# Interface mutations in a nanobody against a Thermoprotei C2H2-type domain protein

The starting design is a nanobody (VHH) modelled against a C2H2-type domain-containing protein from Thermoprotei, possibly a single domain of it. All structures and effects on binding described here are computed predictions, not measurements.

Target: MPSASALASKLVPYVARIAAGIRVDRKKIEEIAGPSMARIALEVIDRVVPWIVTTRNGLLRCGLCGKGPFTKRGLYLHLIRVHQADIRYMIEDELERLIKVMHTYGAWKI

Starting design: QVQLVESGGGLVQAGGSLRLSCAASGITSDIAWMAWYRQDPGKQRALVARIFRRGFTYYDDSVKGRFTISRDNAKNTVHLQMNSLKPEDTAVYYCNAKEGGSAIEYWGQGTQVTVSS

Structure prediction before any mutation:
């Protein structure tokens, strides 16, 4: 069974694209996570994206280091080249947190 | 309510060392990472170092090999050991903490570091 670390690594490019405002196919995210983890993976992405991008005067800035402004492509490349490990650890931590919550309460509250 | 208080700043000659400390109060067990940022006058805050709750660290290239971030989870304290200081390290240094599972983050008031040549 793939670990939270393995799944986090696969999700980094999608989180970076979404943060940069680049379209992604949600079906591909679901396929990567598999049926049991698809909803958790999408929730983790929603939690992490706001951490890694900010907007100032309508312009994109990196939420992790404050550099900018960037174009969409520029921010994506910056996140991958400079912050890939940061983003991976953020995704992994949130995956483990949500899995732990699931075990505590038995099922997701929907 | 979470509060972050920095200490350990001051004036030091180039080549010297300082150790910054950040004491957190009101922290729950949900802090995902803590970090140090610095801000030059007229510029944006820039990341210096980050430490995740599991111990992974990240350093800006300008400080690698000279600065070390460490964390005492039992005391909710993060430290920045700054060695081989240069005049370009002169800035206000801010402690930062990010709450897991939310968009909430906390900032200290800052501590001045001044490195004379």

Numbering is sequential along each chain, without an antibody scheme. Mutations are always in the binder.

The binder's CDR2 lies along an acid-rich target helix. Arg50 forms a salt bridge with target Asp86 and a hydrogen bond to the backbone of target Leu64, while Arg54 pairs with target Glu92, Asp93 and Glu96. Binder Phe52, Phe56 and Tyr58 pack along the stretch from target His83 to Met90. CDR1 reaches target Met90 and Arg97, CDR3 meets target Trp51, and framework Tyr37 and Leu47 touch the target loop at Leu64 and Cys65. This design is the first running best.

## Step 1: R54Y

For binding to the target, R54Y is predicted to be strongly detrimental. Tyrosine cannot form the salt bridges that arginine makes with target Glu92, Asp93 and Glu96, which may explain why the variant finds no reliable pose.

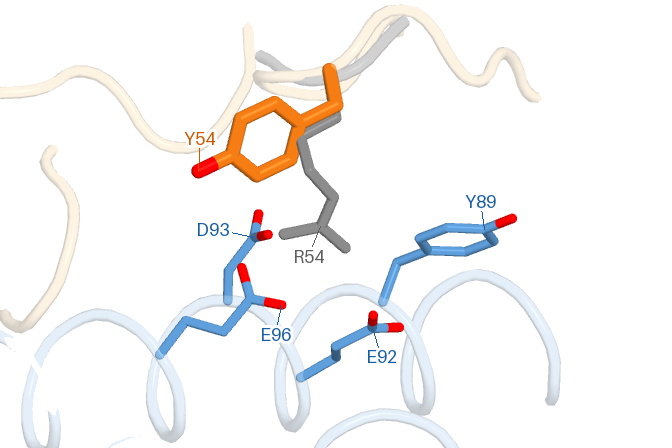
R54Y overlaid on the earlier pose near target Tyr89, Glu92, Asp93 and Glu96, with the old side chain gray, the new one orange and target residues blue. Dashes in these pictures mark polar contacts in a single prediction; the discussion ignores those that don't recur across predictions.

## Step 2: D30G/F52A/R53Y/R54Q

The D30G/F52A/R53Y/R54Q variant is predicted to perform worse than the running best. It removes the salt bridges of binder Asp30 and Arg54 and the Phe52 ring that rests on target Asp86, Tyr89 and Met90. Relieving the like-charge approach of binder Arg53 to target Arg97 apparently does not compensate. The pose is uncertain, and no single mutation can be blamed.

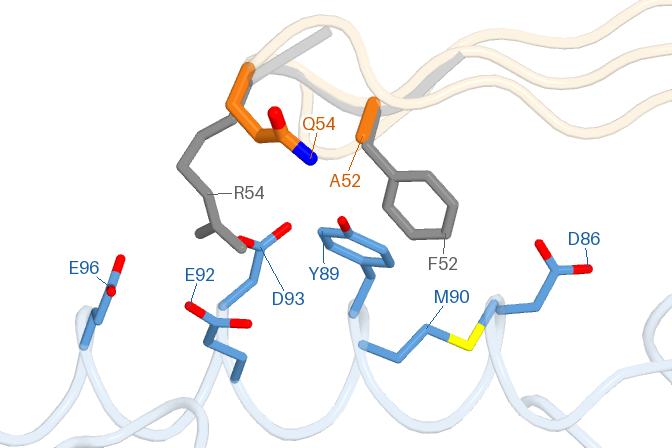
R54Q and F52A overlaid on the earlier pose, with target Asp86, Tyr89, Met90 and Asp93.

## Step 3: R54F

It would seem that R54F leaves predicted affinity much lower. Again no dependable pose emerges. Like tyrosine, phenylalanine offers a neutral ring to a cluster of target carboxylates, suggesting that bulk cannot replace charge here.

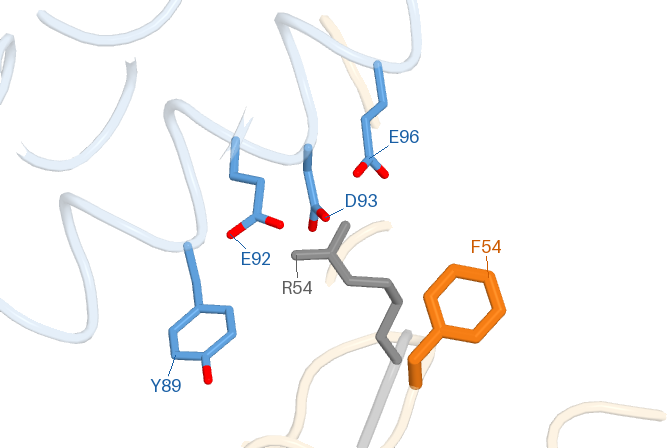
R54F overlaid on the earlier pose, beside target Tyr89, Glu92, Asp93 and Glu96.

## Step 4: R53E/R54N/F56I

R53E/R54N/F56I is expected to be highly detrimental to binding. Glu53 could in principle complement target Arg97, but the binder tip turns from positive to negative beside an acidic helix. The ring against target Ala85 and Tyr89 also goes. With no settled pose, these explanations remain inferences.

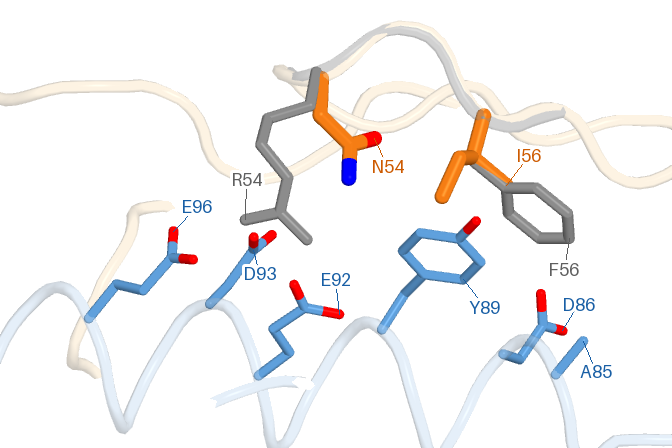
R54N and F56I overlaid on the earlier pose, near target Ala85, Tyr89, Glu92 and Asp93.

## Step 5: A32F/R50S/F52D

In the model, the A32F/R50S/F52D variant performs far worse than the running best. It cannot be placed reliably. Serine is too short and lacks the charge to replace binder Arg50, and Asp52 would bring a negative charge toward target Asp86. The effect of enlarging binder Ala32, which only grazes target Asp93, cannot be separated.

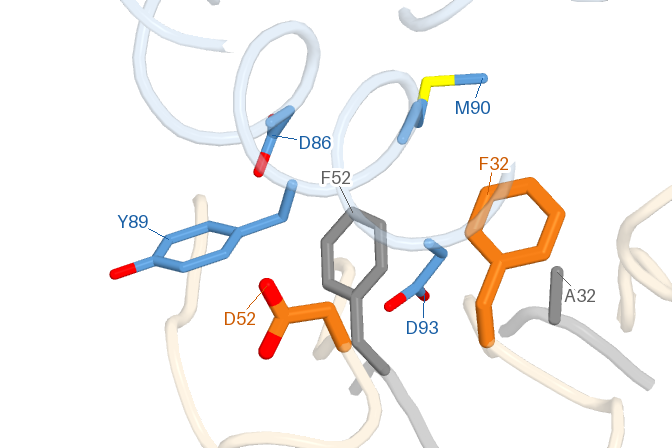
F52D and A32F with target Asp86, Tyr89, Met90 and Asp93.

## Step 6: W33F/Y58H/S102T

W33F/Y58H/S102T appears to leave predicted affinity higher. Binder Phe33 keeps the contact with target Met90 and adds Trp51. His58 gives up packing on target His83 but hydrogen-bonds to Asp86, while Thr102 loses the backbone bond to target Trp51. Binder Tyr37 also settles against the target's Gly63–Cys65 loop. The gain belongs to the set, which is carried forward.

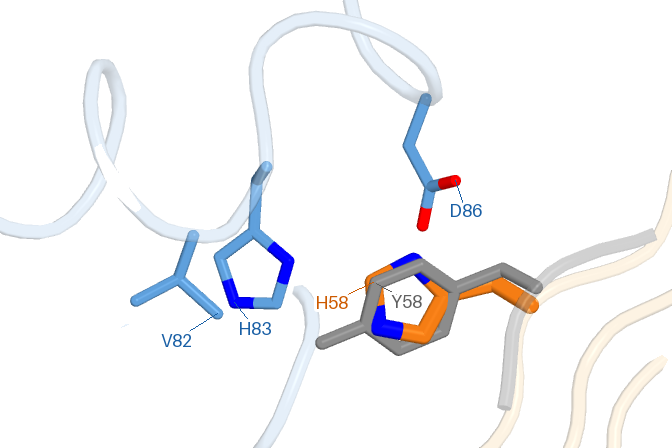
Y58H beside target Val82, His83 and Asp86.

## Step 7: G100R

For binding, G100R is predicted to be neutral. Where glycine makes little contact, arginine packs against target Trp51 and pairs with Asp93 and Glu94. However, it sits near the positive target Arg97, which loses its salt bridge to binder Asp30, and binder Tyr37 loses some loop contacts. Gains and losses plausibly cancel, and Gly100 stays.

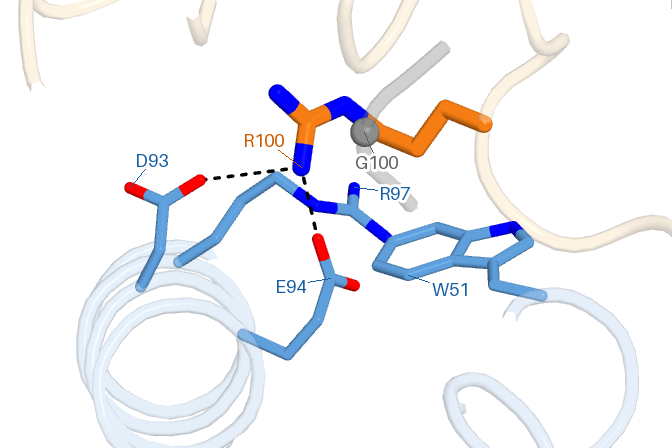
G100R among target Trp51, Asp93, Glu94 and Arg97.

## Step 8: A32L

The A32L variant is computed to perform better than the running best. Leucine reaches the ring of target Trp51, which alanine only brushes, and probably supplies useful hydrophobic burial. Binder Arg53 gains a salt bridge to target Glu94, and Lys98 and Gly100 gain hydrogen bonds to target Gly63 and Trp51, respectively. Although binder Asp30 releases target Arg97 and Phe33 leaves Trp51 and Met90, A32L is kept.

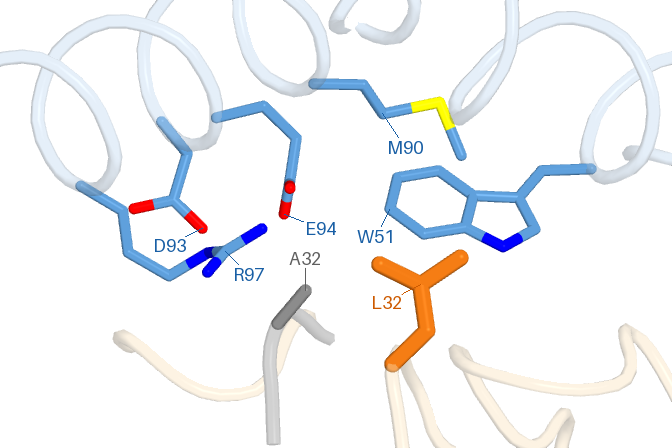
A32L with target Trp51, Met90, Asp93, Glu94 and Arg97.

## Step 9: D30Y/F52Y/F56I

It would seem that D30Y/F52Y/F56I leaves modelled affinity far lower. The binder adopts a different pose. Tyr30 lands on target Leu64, Cys65 and His83, Tyr52 shifts toward target Asp93, and Ile56 meets target Trp51. These new contacts come at the expense of the aromatic packing on target Asp86 and Tyr89, and the trigger for the move is unclear.

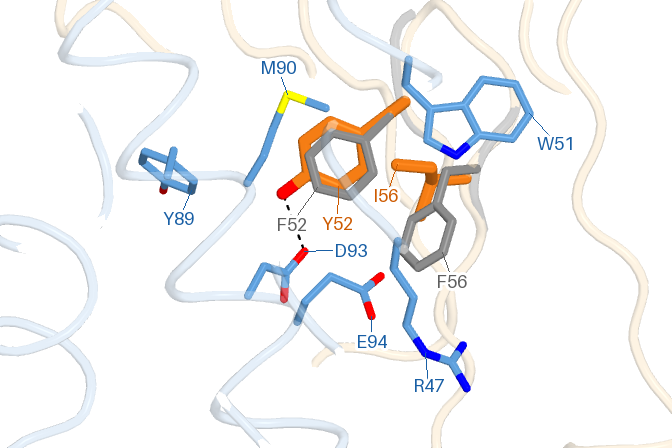
F52Y and F56I with the old binder overlaid on the new pose, near target Trp51, Tyr89, Met90 and Asp93.

## Step 10: S29F/F56R/G101R/E105D

S29F/F56R/G101R/E105D is predicted to be beneficial for binding. Binder Arg56 still packs on target Asp86 and Tyr89 and adds a salt bridge to Asp86, despite nearby target Arg88. Phe29 and Arg101 make no lasting contact, and Asp105 merely skims target Thr54. Binder Tyr37 and Lys98 lose hydrogen bonds, and His58 loosens. The new salt bridge is a plausible contributor but is not tested alone. All four mutations are carried forward.

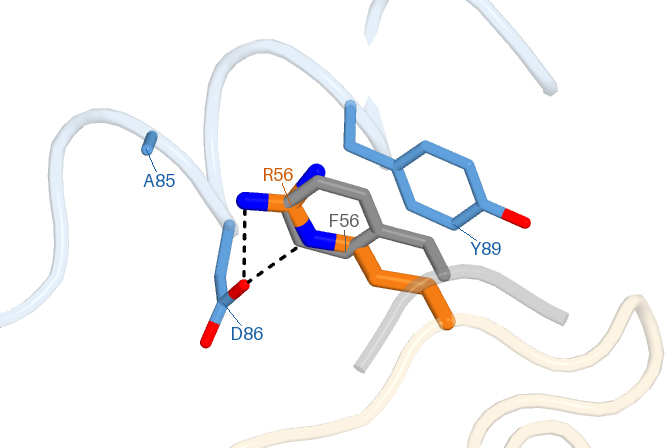
F56R against target Ala85, Asp86 and Tyr89.

## Step 11: R54G/H58R/D105E

The R54G/H58R/D105E variant is expected to perform much worse than the running best. Gly54 trades the salt bridge to target Asp93 for a backbone hydrogen bond to Tyr89. Arg58 gains a salt bridge to target Asp86, and Glu105 stays peripheral. More charge at Asp86 seemingly cannot make up for losing binder Arg54.

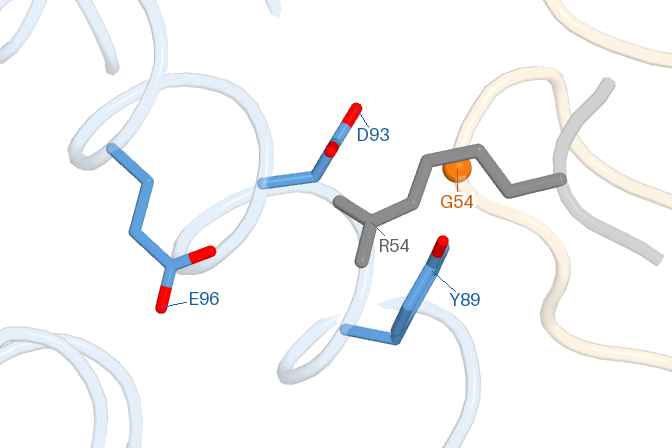
R54G near target Tyr89, Asp93 and Glu96.

## Step 12: R56K/G100L/D105L

R56K/G100L/D105L seems to leave computed affinity lower. Lys56 keeps the charge and the packing on target Tyr89 but no longer pairs with Asp86. Leu100 and Leu105 add packing on target Trp51 and Cys65, yet binder Leu47 leaves Cys65 and Arg53 loses target Asp93. The lost salt bridges may outweigh the added hydrophobic contact.

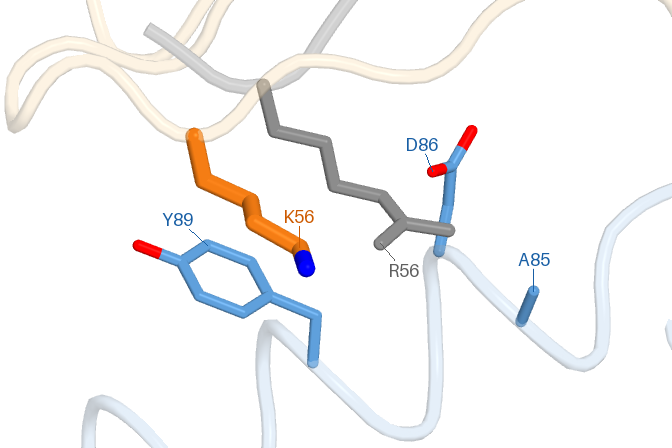
R56K beside target Ala85, Asp86 and Tyr89.

## Step 13: R50G

For binding, R50G is modelled as severely detrimental. Arginine links two parts of the target, the Leu64 backbone and the Asp86 carboxylate, and glycine reaches neither. New hydrogen bonds from binder Tyr37 and Leu47 to the target loop do not rescue it, pointing to a central role for this side chain.

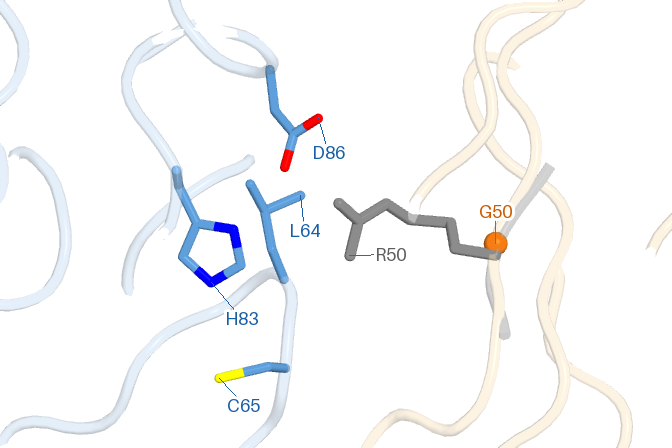
R50G with target Leu64, Cys65, His83 and Asp86.

## Step 14: K98Y

The K98Y variant is predicted to perform far worse than the running best. Binder Lys98 lies against target Trp51, and with tyrosine no trustworthy pose is found. A rigid ring may fit poorly where a slender, flexible cation sits, though the contacts do not establish the cause.

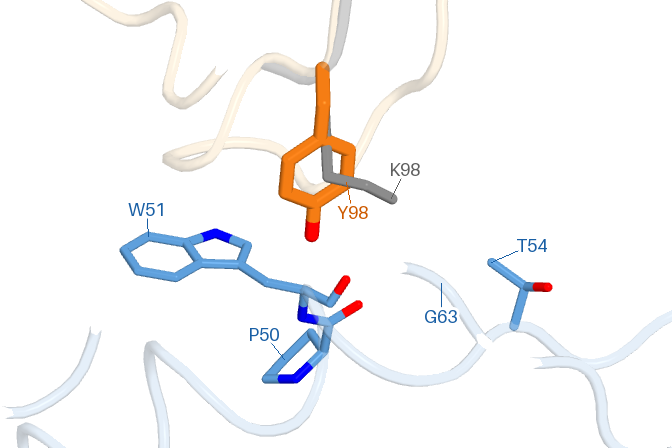
K98Y overlaid on the earlier pose, near target Pro50, Trp51, Thr54 and Gly63.

## Step 15: F33Y/R50Q/F52W

It would seem that F33Y/R50Q/F52W leaves predicted affinity much lower. No pose is well supported. Glutamine cannot form the salt bridge to target Asp86, consistent with the other replacements of binder Arg50. A hydroxyl near target Leu64, where binder Phe33 now packs, and a larger ring at binder position 52 may add to the loss.

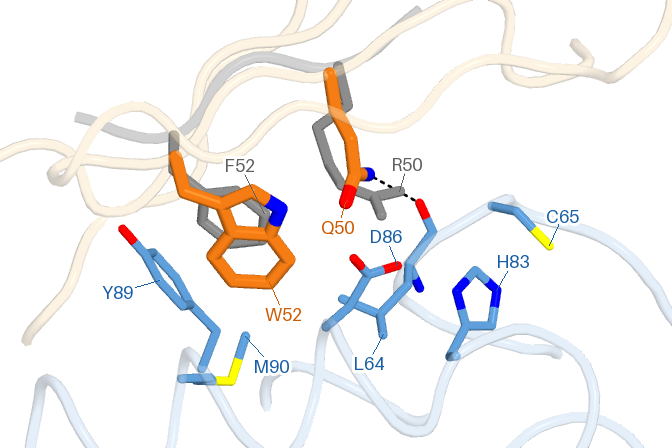
F52W and R50Q with target Leu64, Asp86, Tyr89 and Met90.

## Step 16: R54N

R54N is computed to be strongly detrimental to binding. Asparagine packs on and hydrogen-bonds to target Tyr89, but the salt bridge to Asp93 disappears. Binder Gln44 and Leu47 also lose contacts with target Arg61 and Cys65. Neutral polarity appears to serve no better here than an aromatic ring.

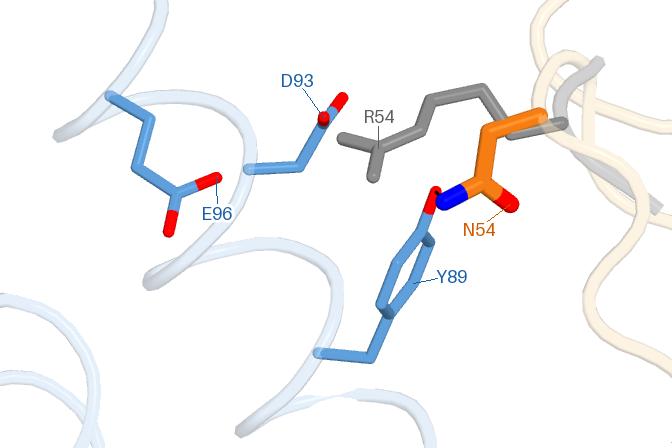
R54N beside target Tyr89, Asp93 and Glu96.

## Step 17: A103G

In the prediction, the A103G variant performs worse than the running best. Removing the methyl group nearly abolishes packing on target Pro50 and Trp51, and glycine may also loosen CDR3. A hydrogen bond gained between binder Lys98 and the target Gly63 backbone does not offset this.

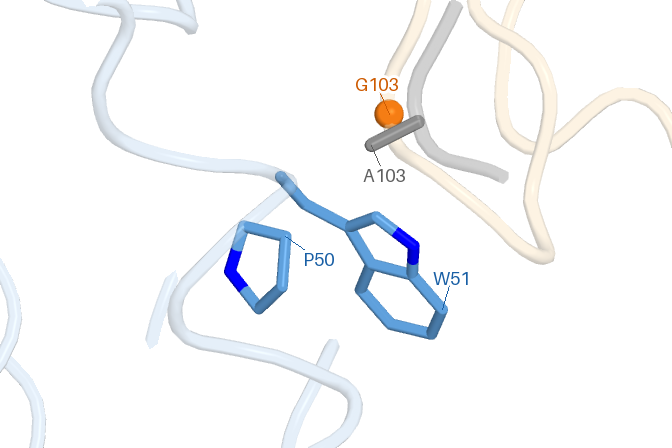
A103G next to target Pro50 and Trp51.

## Final design and what the target favors

The best design overall comes from step 10 and carries S29F/A32L/W33F/F56R/Y58H/G101R/S102T/E105D. It is predicted to bind far better than the start, with a confidently modelled interface.

Final design: QVQLVESGGGLVQAGGSLRLSCAASGITFDILFMAWYRQDPGKQRALVARIFRRGRTHYDDSVKGRFTISRDNAKNTVHLQMNSLKPEDTAVYYCNAKEGRTAIDYWGQGTQVTVSS

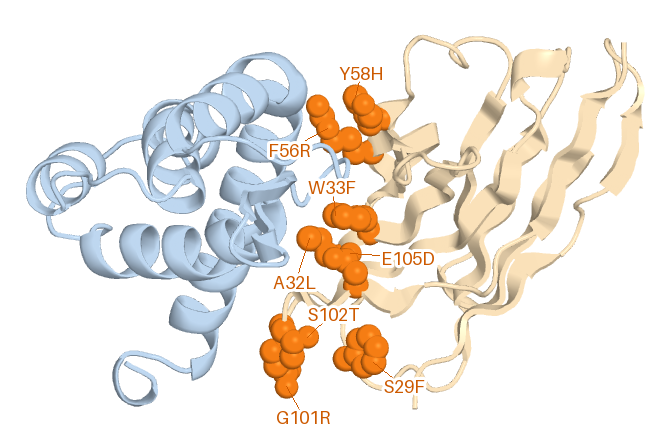
The final complex, with the target pale blue, the binder pale orange and side chains that differ from the start as orange spheres.

The predictions favor long, positive side chains along the target's acidic helix. Binder Arg50, spanning target Leu64 and Asp86, and Arg54, paired with Asp93, have the clearest support, since every tested replacement of either accompanies a loss. Binder Arg53 and Arg56 extend this pattern, and Phe52 covers target Tyr89 and Met90, although these positions are only tested in combinations.

Around target Trp51, the predictions favor close aliphatic packing from binder Leu32, Lys98 and Ala103. Binder Phe33, Tyr37 and Leu47 provide hydrophobic cover for target Leu64 and Cys65.

The changes to avoid are neutral residues at binder positions 50 and 54, tyrosine at 98 and glycine at 103. Extra charge is not automatically useful: arginine at binder position 100, close to target Arg97, forms salt bridges without any predicted gain.